# Fitting a nanobody to a CdiI immunity protein domain

The target is a CdiI immunity protein domain-containing protein from Brenneria, possibly just one domain of it, and the binder is a nanobody of 112 residues.

Target sequence: MDDYPLLRNLIGAYFNQDIDIIAGTDSFEGQVEYYLADASEGFLRALTAEMDEFEARHPGELDDAFMQTFHPEVEIDDVGQFFADFRAIIQSKRNV

Starting design: EVQLVESGGGLVQAGGSLRLSCVASGINIRLGLMAWYRQPPGNERDWVATIMATILQYADSVKGRFTVSRDNAKNTLYLQMNSLEPEDTATYYCWDKKHQIWGQGTLVTVSS

Folding the sequences together gives this model.
Amino acid sequence: MDDYPLLRNLIGAYFNQDIDIIAGTDSFEGQVEYYLADASEGFLRALTAEMDEFEARHPGELDDAFMQTFHPEVEIDDVGQFFADFRAIIQSKRNV
Amino acid sequence: EVQLVESGGGLVQAGGSLRLSCVASGINIRLGLMAWYRQPPGNERDWVATIMATILQYADSVKGRFTVSRDNAKNTLYLQMNSLEPEDTATYYCWDKKHQIWGQGTLVTVSS
Repeated sequence: MDDYPLLRNLIGAYFNQDIDIIAGTDSFEGQVEYYLADASEGFLRALTAEMDEFEARHPGELDDAFMQTFHPEVEIDDVGQFFADFRAIIQSKRNV
Repeated sequence: EVQLVESGGGLVQAGGSLRLSCVASGINIRLGLMAWYRQPPGNERDWVATIMATILQYADSVKGRFTVSRDNAKNTLYLQMNSLEPEDTATYYCWDKKHQIWGQGTLVTVSS
């Protein structure tokens, strides 16, 4: 059984029913920035590598596979777009 | 200058469907936290659903029947309401958390 520990932590501990209380922000960008405030470059690479691997393993079934693997407390309407938005925010913060 | 305008309400039979729209102007709704609320006649406003980017939350009473979505190109929030029940009768409002603004509301009446 593949284990995606960083994705499991992101989805289970942070992007849950209490997300706006945890981060106290008005936007997805703010939520992601709060989560990543202390993240190392190694953590960011490992997290995005898990996202890339999950997408590569589940072509055409990404949303259903994500739901079955992580059982998120909130619904994520488009997991591909969720990953894309997350990556874009990481990129904008790196200034590269 | 910031404005939310709901539409799509009307009279529908129980078991029917409606799609509500909330057109936003003066703000970009792509990543912001927005919500649908409803106010049944003679009652307080109740939370229905929240959207923030691709993340969705629903009140238990509407889970599986209602779907919130967004069209970023049209800067519009939607609420698809299926399997409507008389208890869904209410004025429906969209809400933007950042600016704490409401639309004017759109009335949904579900007859038995």

Numbering is sequential along each chain, with no antibody scheme. Every structure and outcome here is a model's prediction, plausible but untested by experiment.

The starting design sits on a surface of helices and loops, with CDR2 doing much of the work. Binder I55 lies among target F15, F28, V74 and F82, while binder M52 covers target I19, S27, F28 and Q31. Binder A53 also meets target F28. The backbones of binder T54 and L56 hydrogen-bond to those of target D77 and E75, and binder Q57 reaches target V74 and the backbone of Q17.

In CDR1, binder L31 and L33 make backbone hydrogen bonds with target F28 and D26, and binder R30 forms a salt bridge with target D85. From CDR3, binder K97 pairs with target D20, and both K97 and K98 rest against target D26.

Each mutant is compared with the parent sequence, meaning the best design up to that point. All changes are in the binder.

## 1. L33Y

L33Y is predicted to diminish binding. In the parent sequence, this CDR1 residue holds target D26 through a backbone hydrogen bond. Tyrosine could in principle make the same bond, yet the model cannot place the mutant reliably, and the contacts do not say why.

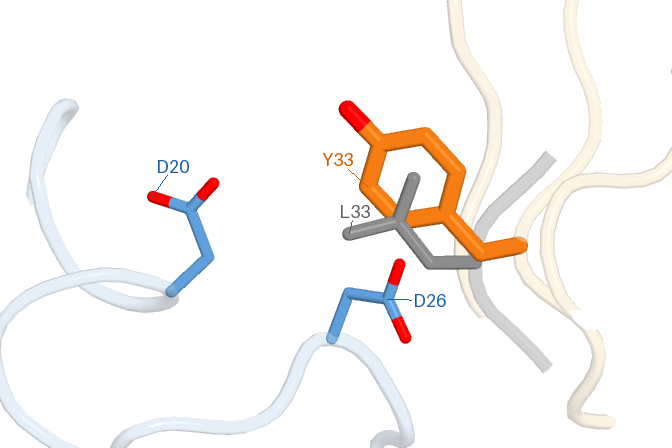
L33Y near target D20 and D26, with the old side chain gray, the new one orange and target residues blue. Each close-up shows one of several predicted models, with close polar atoms joined by dashes; the text goes by what most predictions agree on, which may be fewer bonds.

## 2. Y58D

With Y58D, predicted affinity is much lower. Binder Y58, in CDR2, only grazes target E75, so little direct contact is at stake. The mutant has no dependable docking, and the likely trouble is the new negative charge beside a glutamate.

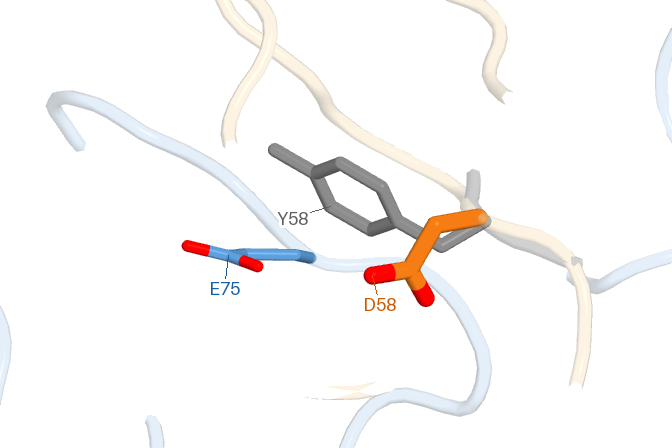
Y58D laid onto the parent's pose, with target E75.

## 3. L56E

L56E comes out far behind in the prediction. Besides making its backbone bond, the leucine lies against target E75 and D77. Glutamate would put a third carboxylate between those two, and repulsion probably explains why no clear binding mode emerges.

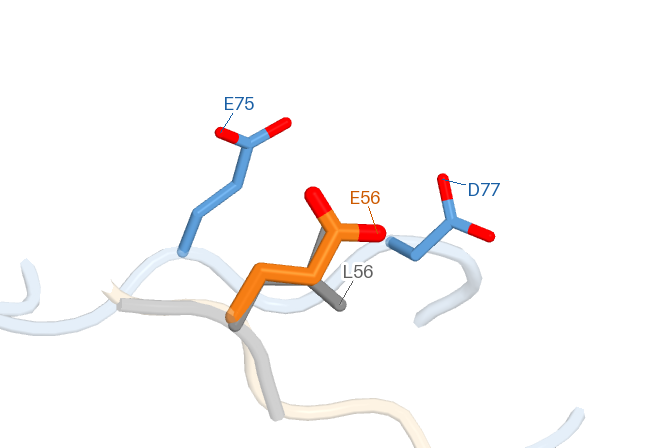
L56E laid onto the parent's pose, with target E75 and D77.

## 4. L31H/M52K/T54L

The L31H/M52K/T54L mutant is much less likely to bind, by the model. Binder L31 and M52 normally both lean on target F28, and binder T54 fits against target Q81 and F82. Two nonpolar side chains become polar or charged while a small one grows. The placement turns uncertain, and no single change can be blamed.

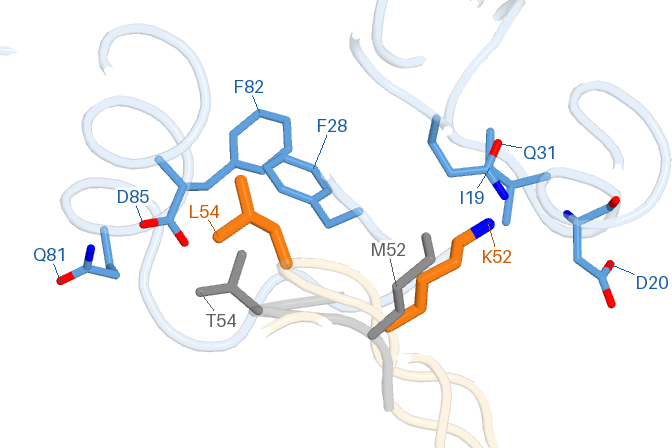
T54L and M52K laid onto the parent's pose, with target I19, F28, Q31, Q81 and F82.

## 5. K97P

K97P is predicted to diminish binding sharply. The CDR3 lysine pairs with target D20 and lies along D26. Proline removes the charge and the reach, and it also constrains the backbone. Any of these could be why the model no longer settles on an arrangement.

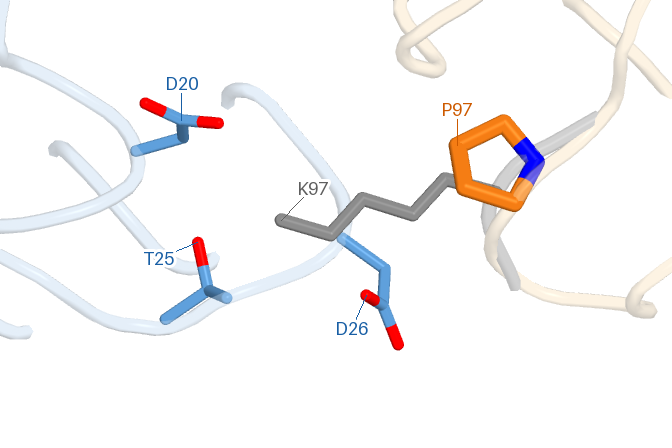
K97P laid onto the parent's pose, with target D20, T25 and D26.

## 6. K97F

Predicted affinity is lower for K97F, which again lacks a reliable placement. Phenylalanine offers bulk without proline's backbone constraint, but nothing to complement target D20 and D26. Together, the two mutants suggest that this acidic spot favors a flexible, positive side chain.

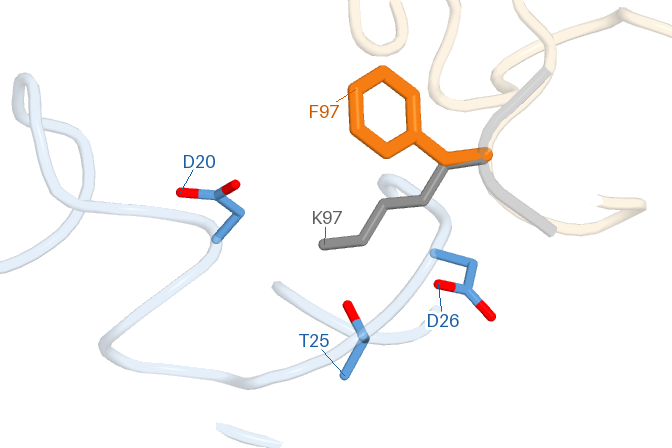
K97F laid onto the parent's pose, with target D20, T25 and D26.

## 7. L31I

L31I makes the nanobody far less likely to bind, by the model, and leaves its position uncertain. Binder L31 meets target F28 through both packing and a backbone hydrogen bond. Isoleucine is just as hydrophobic but branches closer to the backbone, so shape appears to matter here.

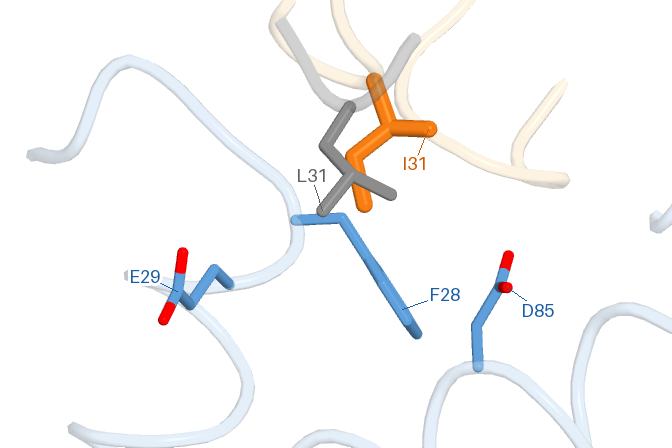
L31I laid onto the parent's pose, with target F28, E29 and D85.

## 8. M52Q

M52Q falls well behind in the prediction. The methionine spreads across target I19, S27, F28 and Q31. Glutamine has a similar length, but its amide is presumably costly to bury against isoleucine and phenylalanine, and the model finds no convincing complex.

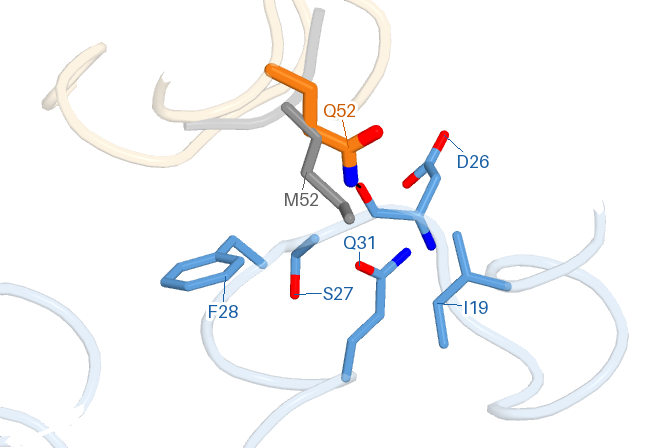
M52Q with target I19, S27, F28 and Q31.

## 9. L56K

L56K is predicted to boost binding and becomes the parent sequence. Lysine keeps the backbone bond to target E75 and the packing against E75 and D77, and it adds a salt bridge with D77. Elsewhere, binder L31 picks up target E29 and binder K97 picks up target T25. Given the opposite result with glutamate, charge complementarity is the natural reading.

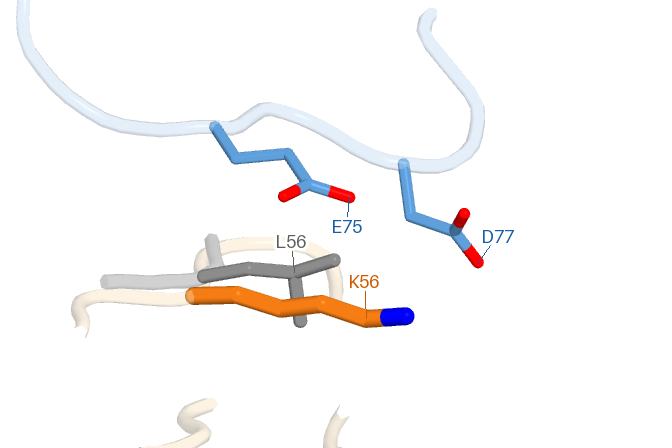
L56K with target E75 and D77.

## 10. L31S/T54I/Q57Y

For L31S/T54I/Q57Y, predicted affinity is far lower. Serine gives up most of the side chain that lies on target F28 and E29. Isoleucine removes a hydroxyl beside target Q81 and F82, and tyrosine brings a ring toward target V74. No trustworthy docking results and the effects cannot be separated, though position 31 has already proved sensitive.

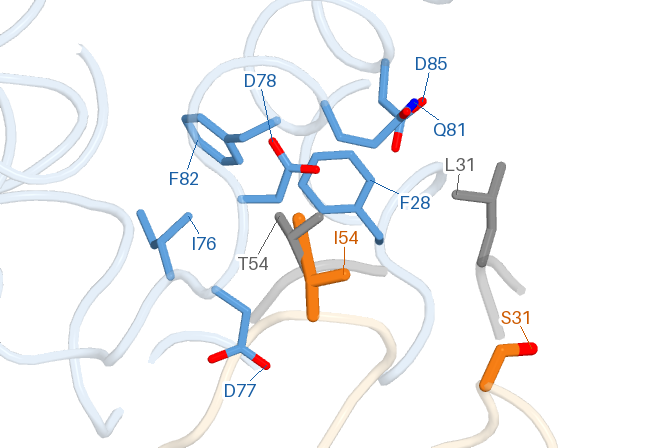
T54I and L31S with target F28, D77, Q81, F82 and D85.

## 11. L33Y

L33Y, now in the presence of K56, comes out far behind in the prediction. The leucine's listed contact is still its backbone bond to target D26, and the tyrosine mutant again cannot be placed with confidence. The added salt bridge in CDR2 evidently does not rescue it.

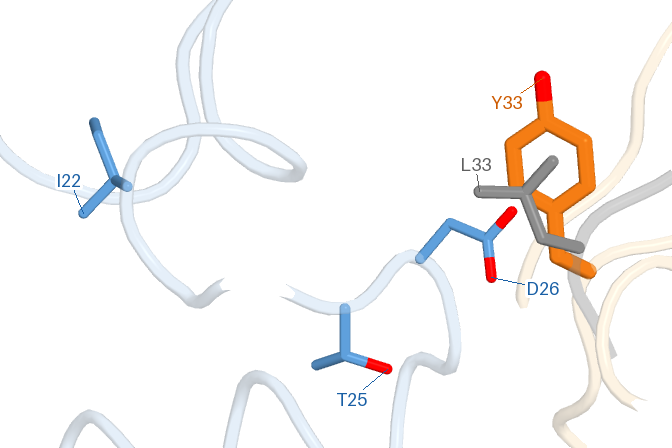
L33Y with target I22, T25 and D26.

## 12. G32L

G32L is more likely to bind, by the model, and joins K56 in the parent sequence. Glycine and leucine alike only brush target D26 and S27, so direct contact does not explain the gain. Binder K97 does acquire a hydrogen bond to the backbone of target I22. Replacing a flexible glycine may steady CDR1, but that is conjecture.

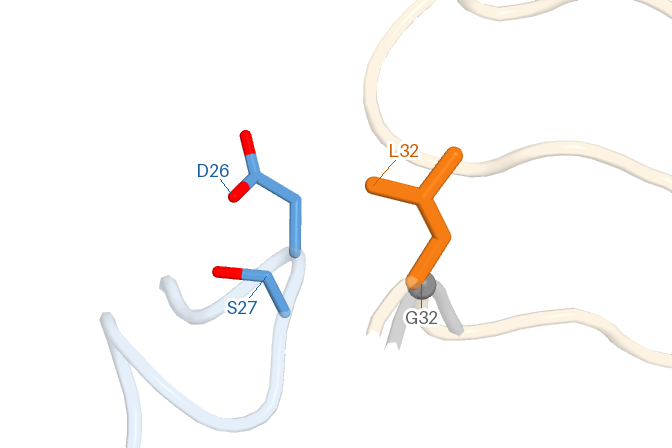
G32L with target D26 and S27.

## 13. Q57E

Q57E is predicted to diminish binding greatly. The glutamine rests against target V74, whereas glutamate hardly reaches it. The two are nearly the same shape, which points to charge: a carboxylate suits neither the valine nor the acidic surface around it.

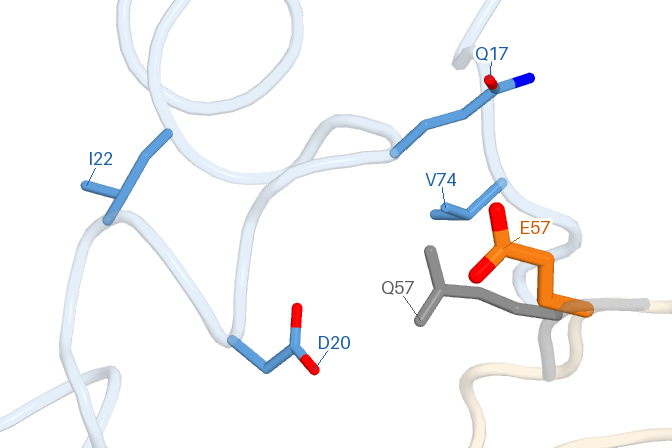
Q57E with target Q17, D20, I22 and V74.

## 14. L33Y

With L32 and K56 in place, L33Y leaves predicted affinity about the same and is not kept. Tyrosine retains the packing and backbone bond to target D26, and trades contact with target I22 for packing and a hydrogen bond to D20. Binder Q57 bonds to the backbone of target Q17, while binder K97 loses its bond to target I22.

Gains and losses seem to cancel. Since the parent differs from that of mutant 11 only at position 32, the leucine there appears to make the tyrosine tolerable.

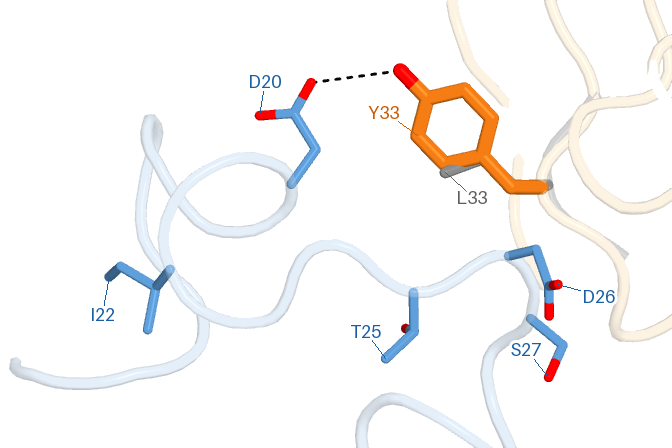
L33Y with target D20, I22, T25, D26 and S27.

## 15. L33Y/A53G/K98R

L33Y/A53G/K98R comes out ahead in the prediction, and all three changes enter the parent sequence. Y33 engages target D20 and D26 as before, and binder K97 again lets go of target I22. G53 gives up the alanine's contact with target F28. Where binder K98 simply lay against target D26, R98 adds a salt bridge to it and a hydrogen bond to target S27.

Arginine's broad guanidinium group suits such paired contacts. Tyrosine alone was neutral, so R98 is a plausible contributor, but its effect is not separated from that of G53 or of the combination.

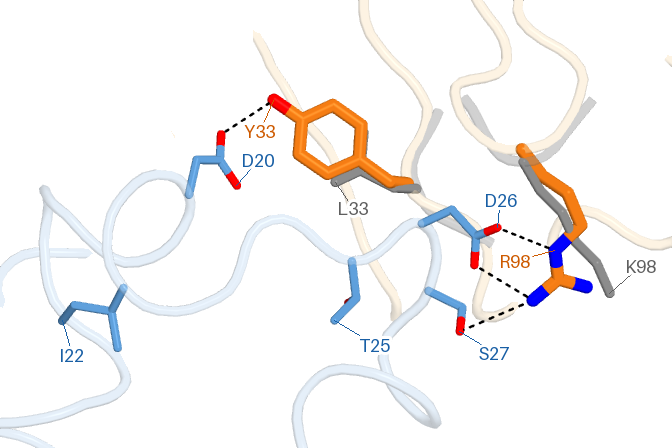
L33Y and K98R with target D20, I22, T25, D26 and S27.

## 16. Y58K

Y58K makes no real difference to predicted binding, so the tyrosine stays. Lysine, like tyrosine, only skims target E75 and forms no salt bridge. The ring seems dispensable, which supports the idea that aspartate suffered here because of its charge.

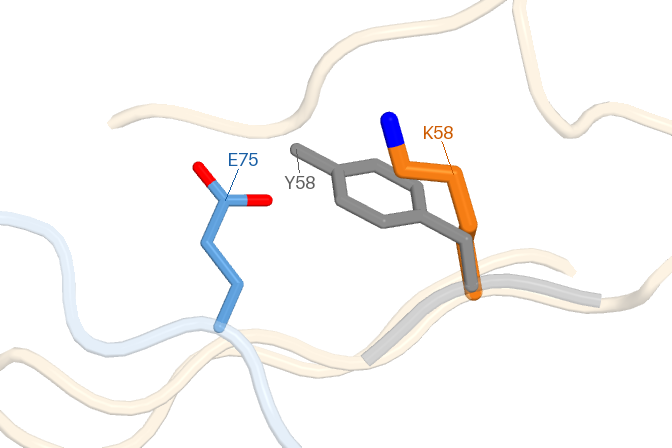
Y58K with target E75.

## 17. Y33D

The Y33D mutant is much less likely to bind, by the model, and has no well-defined placement. The tyrosine spans target D20 and D26 and hydrogen-bonds to D20. Aspartate loses that reach and would probably be repelled by both residues.

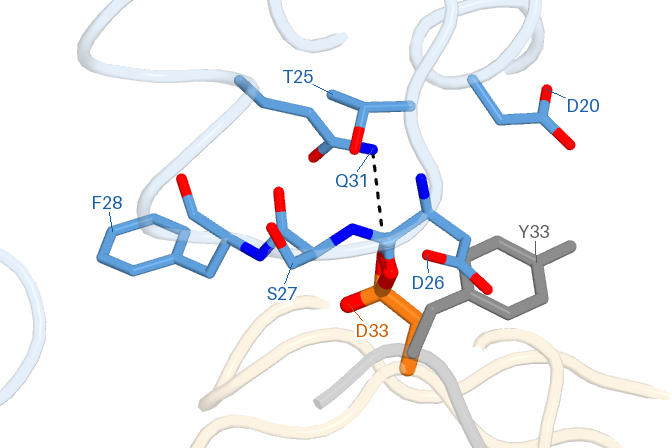
Y33D with target D20, D26, S27, F28 and Q31.

## 18. M52G

Predicted affinity is far lower with M52G. In the parent sequence the methionine covers target S27, F28 and Q31, while glycine keeps only a faint contact with F28. Binder Y33 moves onto those same residues and hydrogen-bonds to Q31, abandoning target D20. The ring seems to fill the vacancy without making up for the loss.

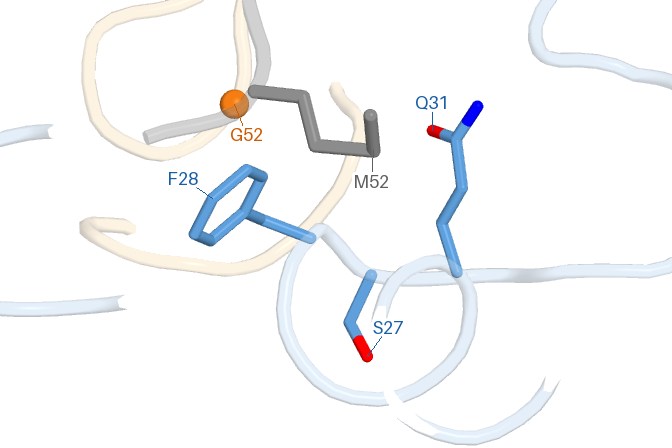
M52G with target S27, F28 and Q31.

## 19. Q57M

Q57M comes out roughly level in the prediction and is not adopted. Methionine keeps the contact with target V74 and adds one with Q17, and binder I55 gains target I76. These extra contacts bring no evident advantage. Position 57 appears to accept either long, neutral side chain, in contrast to glutamate.

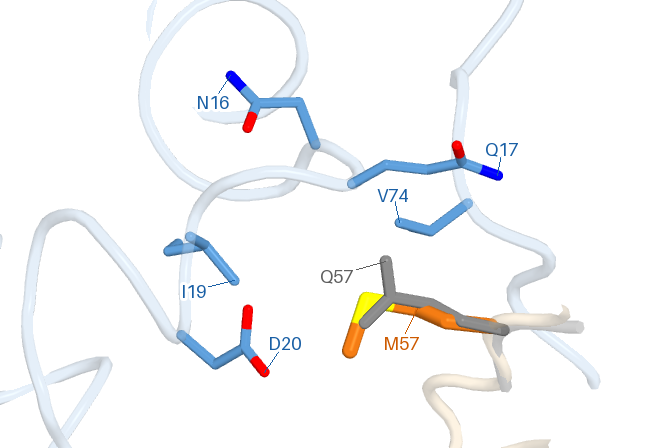
Q57M with target N16, Q17, I19, D20 and V74.

## The final design

The best design is mutant 15, which carries G32L/L33Y/A53G/L56K/K98R. It comes out far ahead of the start in the prediction, and its interface is modelled with confidence.

Final sequence: EVQLVESGGGLVQAGGSLRLSCVASGINIRLLYMAWYRQPPGNERDWVATIMGTIKQYADSVKGRFTVSRDNAKNTLYLQMNSLEPEDTATYYCWDKRHQIWGQGTLVTVSS

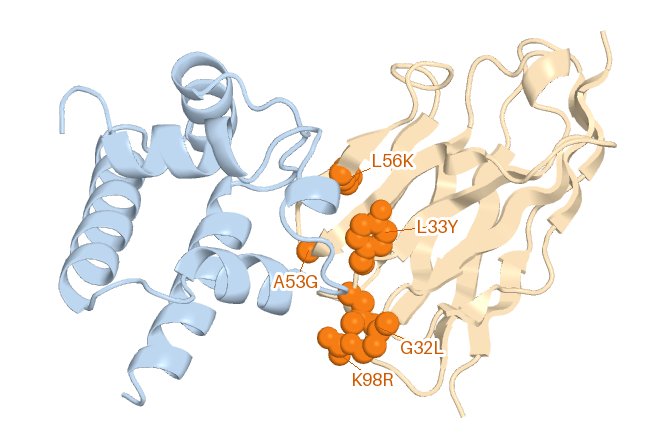
The final complex, with the target pale blue, the binder pale orange and the side chains that differ from the start as orange spheres.

## What this target wants from a binder

The predictions favor a close nonpolar fit around target F28. Binder L31 and M52 carry that fit, and replacing either does poorly, even with a residue of similar size. Binder I55 fills the patch formed by target F15, F28, V74 and F82, although it is never varied. Backbone hydrogen bonds from binder positions 31, 33, 54 and 56 persist in the final design. T54 changes only alongside other residues, so its side-chain needs remain open.

Around this center, the predictions favor positive side chains that can reach the target's acids: binder K56 at target D77, R98 at D26 and the unvaried R30 at D85. Binder K97 also looks worth keeping, though it ends up against target T25 and D26 rather than paired with D20. A positive charge that finds no partner, as at binder position 58, adds nothing evident.

In CDR1, leucine is favored over glycine at position 32, and tyrosine at 33 is accommodated only with that leucine present. Glutamine or methionine serves at position 57. The most consistent thing to avoid is new negative charge: acidic residues at binder positions 33, 56, 57 and 58 are each predicted to weaken binding severely.